The target is a RICIN domain-containing protein from Streptomyces.

Target sequence: MRINTARIAKVLGTAALAPVLALTMTTAAHADGDVHWVHRDSGKALMVTWAGNHPDDVTVSYSSDVWTQWHDVHQGDGSWLEKSSADTGYCLTAYTDHDAYMEPCSGNNWQRWDEISVGGGNWKLRNRQTRECLDSNGNSVYMHECNDGNKYQLWY

Starting nanobody, numbered sequentially along the chain: QVQLQESGGGLVQSGGSLRLSCAASRNILSRWNMGWYRQAPGNQRELVASISSGGSTNYVDSVKGRFTISRDIAENTVYLQMNSLNPEDTAVYYCKGSKINGYETVEYWGKGTQVTVSS

The two are predicted to dock like this:
Amino acid sequence: MRINTARIAKVLGTAALAPVLALTMTTAAHADGDVHWVHRDSGKALMVTWAGNHPDDVTVSYSSDVWTQWHDVHQGDGSWLEKSSADTGYCLTAYTDHDAYMEPCSGNNWQRWDEISVGGGNWKLRNRQTRECLDSNGNSVYMHECNDGNKYQLWY
Amino acid sequence: QVQLQESGGGLVQSGGSLRLSCAASRNILSRWNMGWYRQAPGNQRELVASISSGGSTNYVDSVKGRFTISRDIAENTVYLQMNSLNPEDTAVYYCKGSKINGYETVEYWGKGTQVTVSS
Repeated sequence: MRINTARIAKVLGTAALAPVLALTMTTAAHADGDVHWVHRDSGKALMVTWAGNHPDDVTVSYSSDVWTQWHDVHQGDGSWLEKSSADTGYCLTAYTDHDAYMEPCSGNNWQRWDEISVGGGNWKLRNRQTRECLDSNGNSVYMHECNDGNKYQLWY
Repeated sequence: QVQLQESGGGLVQSGGSLRLSCAASRNILSRWNMGWYRQAPGNQRELVASISSGGSTNYVDSVKGRFTISRDIAENTVYLQMNSLNPEDTAVYYCKGSKINGYETVEYWGKGTQVTVSS
């Protein structure tokens, strides 16, 4: 099972060490990397699923393969895109009604994520448009109001 | 924020056929459960046919063998092929989309399309 080495590099270079205002636009000093976003509470990784011949939705799985692998791409405004390593033309996307799924990468705020370090090697993924955090009950993936004490929103 | 728009209703003679369409405003068909419901005057709205996100179909007994639900994911459209129509099929037909997003059910309904079957 692959270990998320890019997350370690992001911890060292992430703007999350900066004040909560996150004012820096400087590029984090880490290489572009493939990551797995492992859900702390369930131990399952964020996984893309397909409809037809392209990425469509997300779930969580104990798998560790290209379907659970994400290309983590820093953006000029300090946010990140999460591209599926199974098809880098598709990005993790939030939408209304707490929806989380896959769309073609456009770079709009529905696809931009703040990666917020919360200690212990844990991160919250907060969407720039919805301001909600990526959350899971161990069976599905969705968006939920960000809450500092909510371990269902912790990813490593 | 999902909008569902039905079309294809109208007046048809007994024994005839109609195909209803339900166009979704965004790509939801492979991720949501979709269904057709109908409501005749004075009656409660009832399920007619459903298709799960995984493609499994279900039908109420009164339409089995006559109606077929299907979908075109690329066109974001769900269909109801209605054959061998009889006057008891007269109703407003509604498209429904639903998904459980971890802790709540999200539902959207179309505005409905009238189907009238004359003798």

All structures and outcomes here are computed predictions, and none was confirmed by experiment.

## Step 1: Y108H

The Y108H variant showed improved predicted binding and became the working design. In CDR3, Tyr108 had hydrogen-bonded to the target's Asp97, and the smaller histidine kept that bond while also packing against the aspartate. Elsewhere, the binder's Gln1 and Glu104 gained hydrogen bonds, Arg26 moved its salt bridge from target Asp99 to Glu103, and Lys99 lost one with target Asp57. The gain may therefore reflect a wider adjustment.

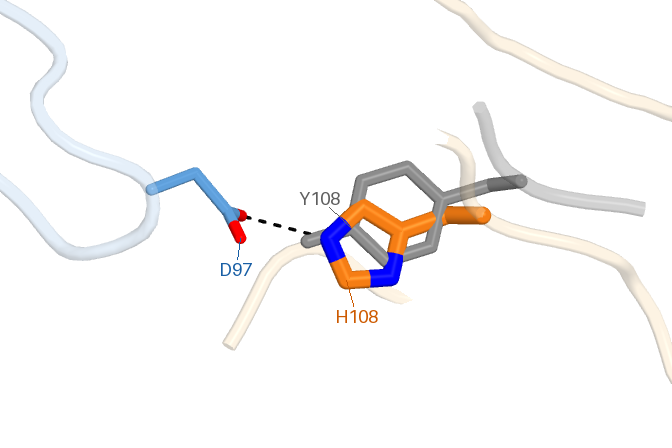
Y108H beside target Asp97, with the old side chain in gray, the new one in orange and the target in blue. The close-ups each come from a single predicted structure, whose polar contacts are dashed; the description keeps to bonds found in a majority of the models.

## Step 2: N101Y/Y103N

The modelled interface of N101Y/Y103N was likely worse than that of the working design. In CDR3, the new tyrosine at 101 reached beyond target His98 to Asp99 and Tyr142. However, the binder's Tyr103 had lain against target His98, Tyr142 and His144, and asparagine there made no lasting contact. Losing that ring may have hurt, though the two mutations were not separated.

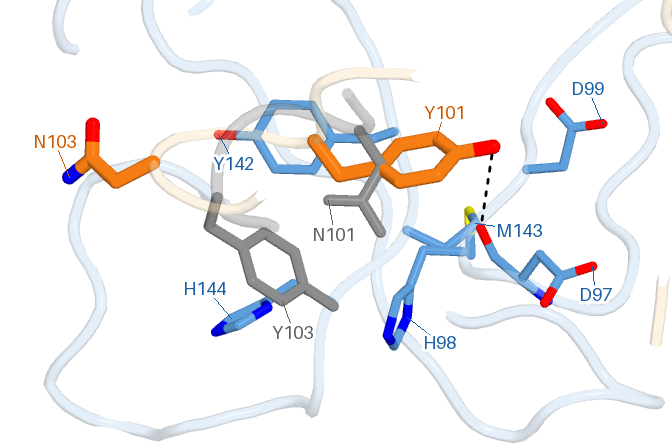
N101Y/Y103N near target His98, Asp99, Tyr142 and His144.

## Step 3: R31K/N101L/Y103D

With R31K/N101L/Y103D, recognition of the target was predicted to deteriorate sharply. The variant could not be placed reliably, leaving only the old contacts as clues. Arg31 in CDR1 had packed against target Asp56, Asp57 and Tyr101 and paired with Asp99. Lysine keeps the charge but lacks the flat guanidinium group, while aspartate at binder position 103 replaces a well-packed ring with an acid.

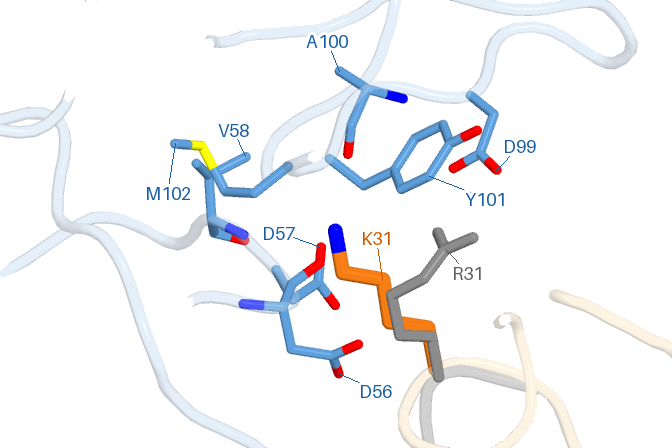
R31K laid onto the earlier design's pose, near target Asp56, Asp57, Asp99 and Tyr101.

## Step 4: W32M/N101Y

Given W32M/N101Y, the model expected diminished binding. Trp32 in CDR1 had only grazed target Asp97 and Asp99, and methionine held on to neither. The tyrosine at binder position 101 added packing and a hydrogen bond to target Asp99, but the binder's Asn27 and His108 lost their bonds to target Asp56 and Asp97. Fitting the larger ring may have come at their expense.

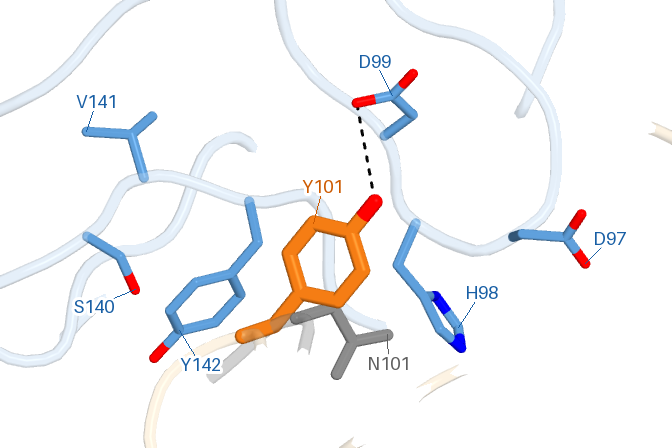
N101Y beside target His98, Asp99 and Tyr142.

## Step 5: R26Q/N101P/Y103H

The R26Q/N101P/Y103H variant showed greatly reduced predicted binding, with no dependable bound structure. Arg26 in CDR1 had engaged target Tyr95, Tyr101 and Glu103, the last through a salt bridge that glutamine cannot form. In CDR3, proline restricts the backbone and histidine offers less surface than tyrosine. Any of these could have contributed.

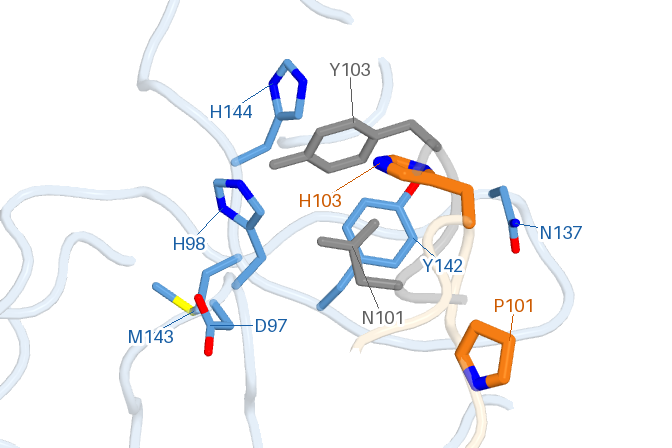
Y103H and N101P near target His98, Tyr142 and His144.

## Step 6: N27R

For N27R, the predicted interface was about as good as that of the working design, which kept its asparagine. This CDR1 residue traded a hydrogen bond to target Asp56 for one to His54. The longer side chain apparently found a comparable partner, with no evident benefit from its charge.

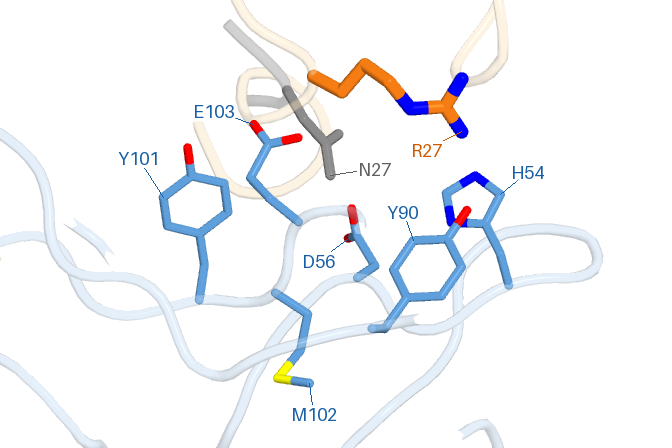
N27R with target His54 and Asp56.

## Step 7: G102Y/E104V

Recognition was expected to fall steeply with G102Y/E104V, and the model settled on no convincing complex. In CDR3, Gly102 had sat at the edge of contact with target Asn137, Ser140 and Tyr142, while Glu104 had hydrogen-bonded to target His98. Valine's side chain cannot make that bond, and a bulky ring in place of glycine may have crowded or reshaped the loop.

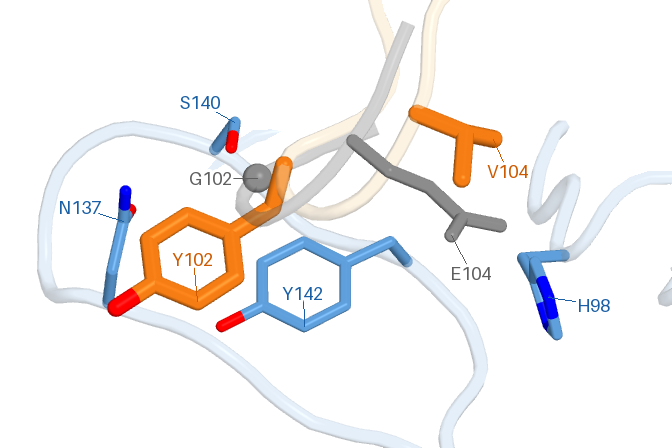
G102Y/E104V near target His98, Asn137, Ser140 and Tyr142.

## Step 8: S56I

Given S56I, the model expected essentially unaltered binding, and the mutation was not kept. Neither serine nor isoleucine at this CDR2 position made a persistent contact with the target, which probably explains why going from polar to hydrophobic mattered so little.

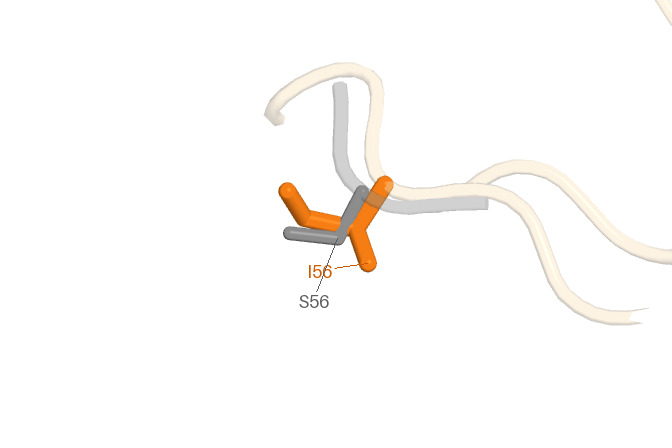
S56I, with no target residue close enough to draw.

## Step 9: N101E/G102N/Y103F

The N101E/G102N/Y103F variant bound far less well in the prediction, and its placement was uncertain. These CDR3 mutations put an acid near the target's Asp97 and Asp99, gave up a flexible glycine and removed the hydroxyl of Tyr103, a residue that had hydrogen-bonded to target His98 and the Met143 backbone. Repulsion, loop strain and lost bonds are all plausible causes.

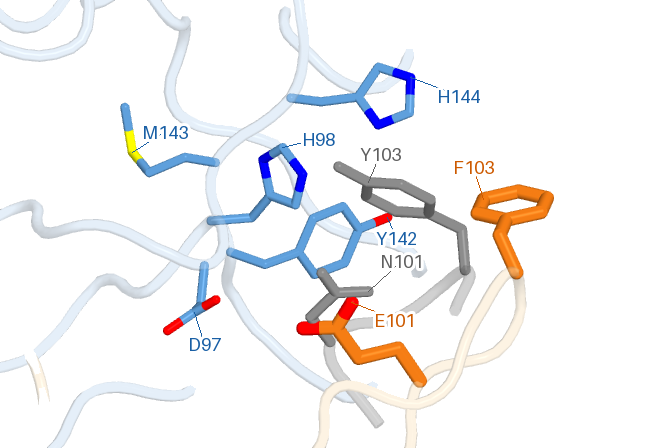
N101E and Y103F laid onto the earlier design's pose, near target Asp97, His98, Tyr142 and His144.

## Step 10: R26E/N101V/H108D

The computed interface of R26E/N101V/H108D was likely far worse than that of the working design, and no trustworthy arrangement emerged. The binder's Arg26 had paired with target Glu103, and its His108 had bonded to target Asp97. Acids at both positions would probably repel those partners. The effect of valine, replacing an asparagine that had rested on target His98, could not be separated.

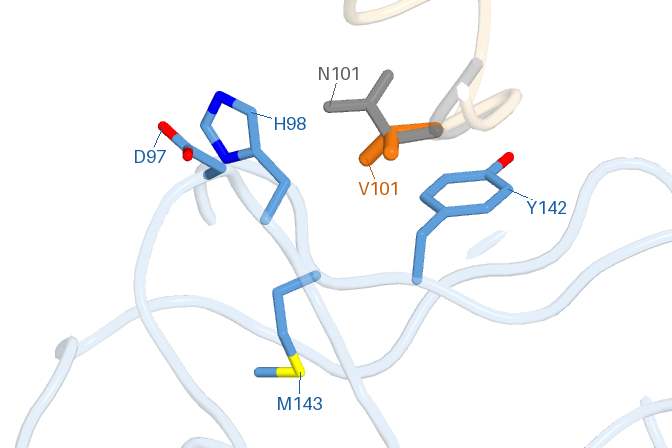
N101V near target Asp97, His98 and Tyr142.

## Step 11: N33D/E104Y/T105D

With N33D/E104Y/T105D, recognition was predicted to improve, and all three mutations entered the working design. In CDR3, Glu104 had offered a hydrogen bond to target His98. Tyr104 instead packed against target His98 and His144 and hydrogen-bonded to the latter, a natural fit for a polar aromatic. Binder positions 33 and 105 had no stable target contact before or after, so the contacts point toward the tyrosine, but it was not tested alone.

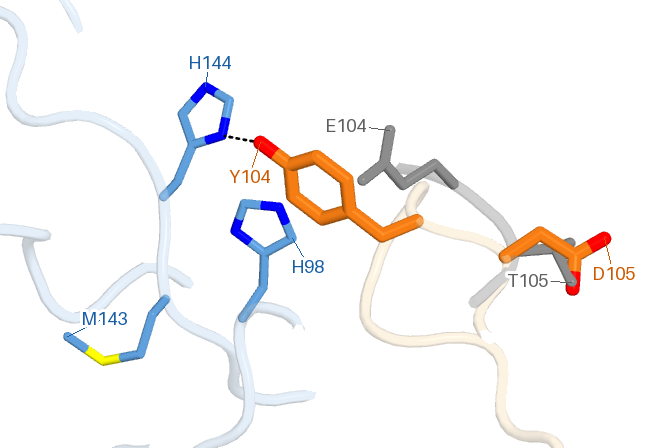
E104Y and T105D with target His98, Met143 and His144.

## Step 12: W32F/Y104F

Given W32F/Y104F, the model expected weaker binding. The binder's Phe104 still lay against target His98 and His144 but, lacking a hydroxyl, lost the hydrogen bond to His144. Its Phe32 only brushed target Asp99, and its Asn27 and Asn101 also lost hydrogen bonds. This suggests the hydroxyl was useful, although the smaller ring at 32 may share the blame.

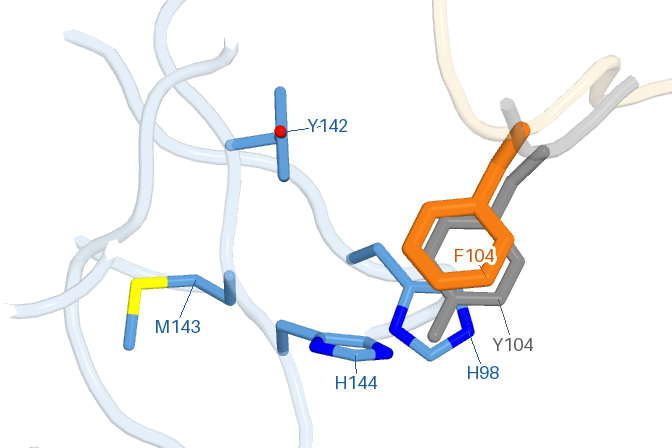
Y104F beside target His98 and His144.

## Step 13: L29V/H108Y

The L29V/H108Y variant showed stronger predicted binding and became the working design. Position 29 in CDR1 made no steady contact with either side chain, and the restored Tyr108 engaged target Asp97 much as histidine had. The visible gain was at the binder's Arg26, which added salt bridges to target Asp97 and Asp99 and packing against target Tyr101. Since histidine had been preferred in step 1, Val29 may have helped by repositioning CDR1, or the preference at 108 may depend on its surroundings.

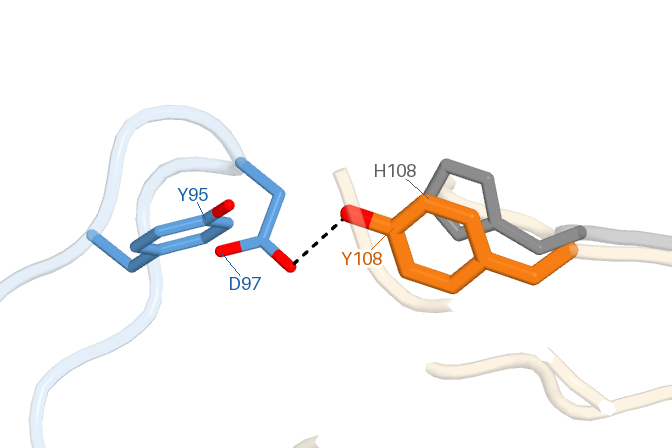
H108Y with target Tyr95 and Asp97.

## Step 14: Y104I/Y108V

For Y104I/Y108V, the modelled interface was likely much poorer than that of the working design. The binder's Ile104 packed against target His98, Tyr142 and His144 but made no hydrogen bond, and Val108 lost hold of target Asp97. CDR1 contacts from Arg26 and Trp32 also slipped. Branched hydrophobic side chains seem poor substitutes for the reach and polarity of this tyrosine pair.

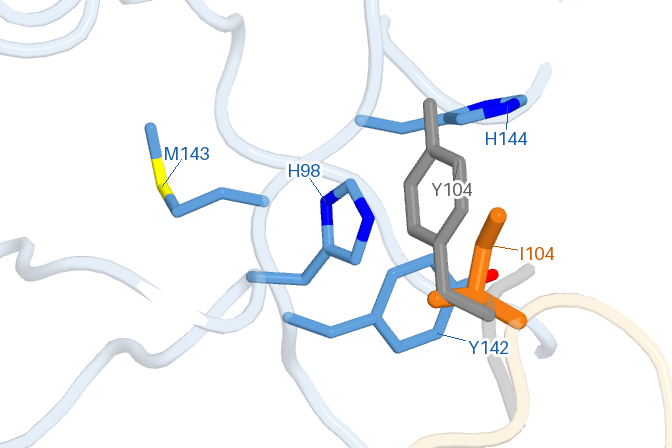
Y104I with the old binder laid onto the new pose, near target His98, Tyr142 and His144.

## Step 15: N101Y

With N101Y alone, recognition was predicted to deteriorate. The binder's Asn101 had hydrogen-bonded to the backbone of target Asp97. Tyrosine gave that up for broader packing and a bond to target Asp99, while the binder's Trp32 and Lys99 lost their bonds to that same aspartate and Tyr104 stopped packing against target His144. The ring apparently gained its contacts by disturbing its neighbors, which may also bear on steps 2 and 4.

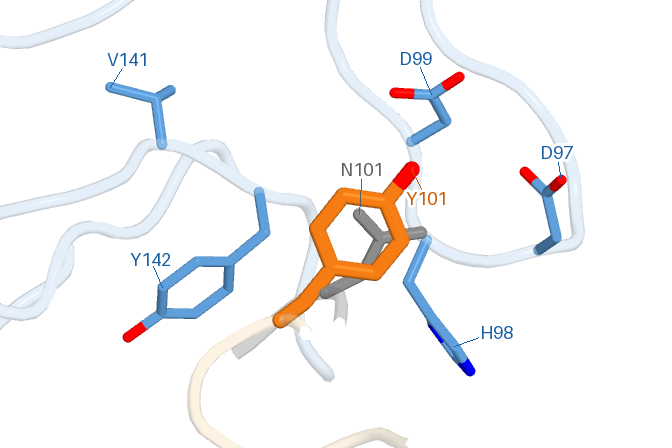
N101Y among target Asp97, His98, Asp99 and Tyr142.

## Step 16: R26D/R31A/N101I

Given R26D/R31A/N101I, the model expected severely diminished binding and could not position the nanobody with confidence. Between them, the two CDR1 arginines had formed salt bridges with target Asp57, Asp97 and Asp99. Reversing one charge and removing the other probably destroyed that match, while isoleucine at binder position 101 lacked asparagine's hydrogen-bonding amide.

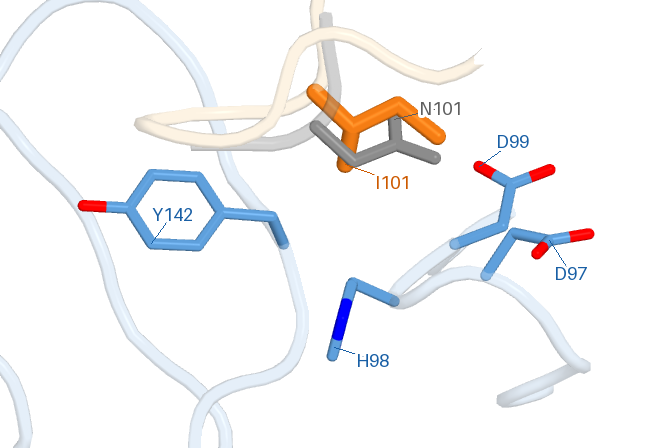
N101I near target Asp97, His98 and Asp99.

## Step 17: R26F/Y103S/V106A

The R26F/Y103S/V106A variant showed a large drop in predicted binding, with no reliable geometry to inspect. Phenylalanine could not replace the salt bridges from Arg26 to target Asp97 and Asp99. In CDR3, Tyr103 had rested on target Tyr142 and His144, and Val106 on target Asp97, so shrinking both probably cost packing as well.

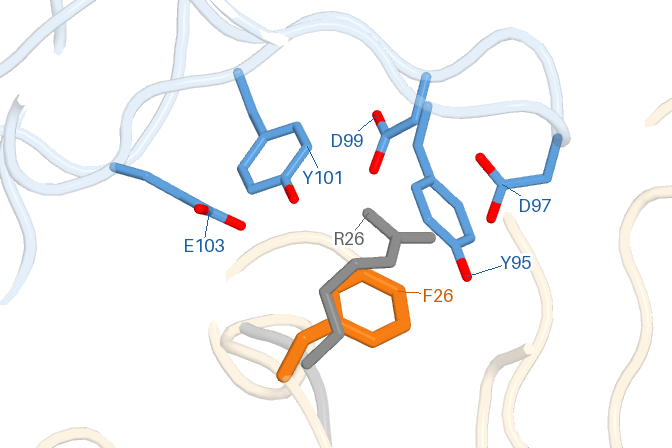
R26F laid onto the earlier design's pose, near target Tyr95, Asp97, Asp99 and Tyr101.

## Step 18: Y108N

The predicted interface of Y108N was likely worse than that of the working design. Asparagine preserved the hydrogen bond to target Asp97 but not the packing. The binder's Arg26 also stopped packing against target Tyr101, and Trp32 lost its bond to target Asp99. In this setting, a hydrogen bond alone seemed insufficient at position 108.

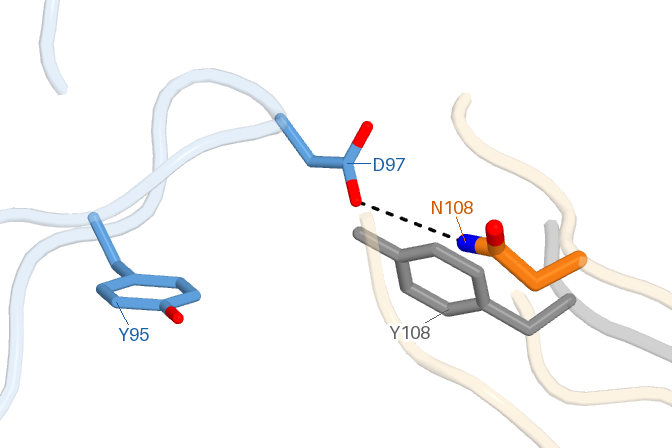
Y108N beside target Tyr95 and Asp97.

## What the predictions favor

The best design overall came from step 13. It differed from the start by L29V/N33D/E104Y/T105D and had a confidently modelled interface that was predicted to be far better.

Final sequence: QVQLQESGGGLVQSGGSLRLSCAASRNIVSRWDMGWYRQAPGNQRELVASISSGGSTNYVDSVKGRFTISRDIAENTVYLQMNSLNPEDTAVYYCKGSKINGYYDVEYWGKGTQVTVSS

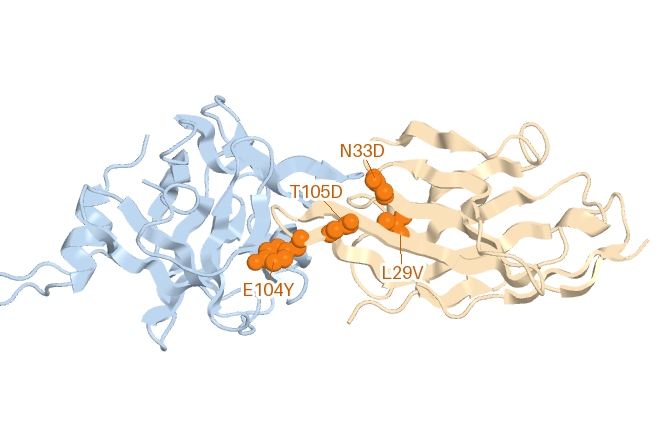
The final complex, with the target in pale blue, the binder in pale orange and the side chains that differ from the start as orange spheres.

The predictions favor positive charge and hydrogen-bond donors facing the target's Asp56, Asp57, Asp97 and Asp99. The binder's Arg26, Arg31 and Lys99 supplied the salt bridges, supported by hydrogen bonds from Asn27, Ser30 and Trp32. Target Asp97 was also covered by the binder's Val106 and by position 108, where a ring able to hydrogen-bond, tyrosine or histidine, fared best.

Against the target's His98, Tyr142 and His144, they favor tyrosines at binder positions 103 and 104, preceded by the compact Asn101 and Gly102. Every variant that replaced Asn101, Gly102 or Tyr103 fared worse, though only N101Y was tested alone.

The models argue against removing or reversing the charges of the binder's Arg26 and Arg31, adding bulk at 101 or 102, and trading its interface tyrosines for small or nonpolar side chains. They favor a side chain that fits alongside the surrounding bonds over one that gains contacts at their expense.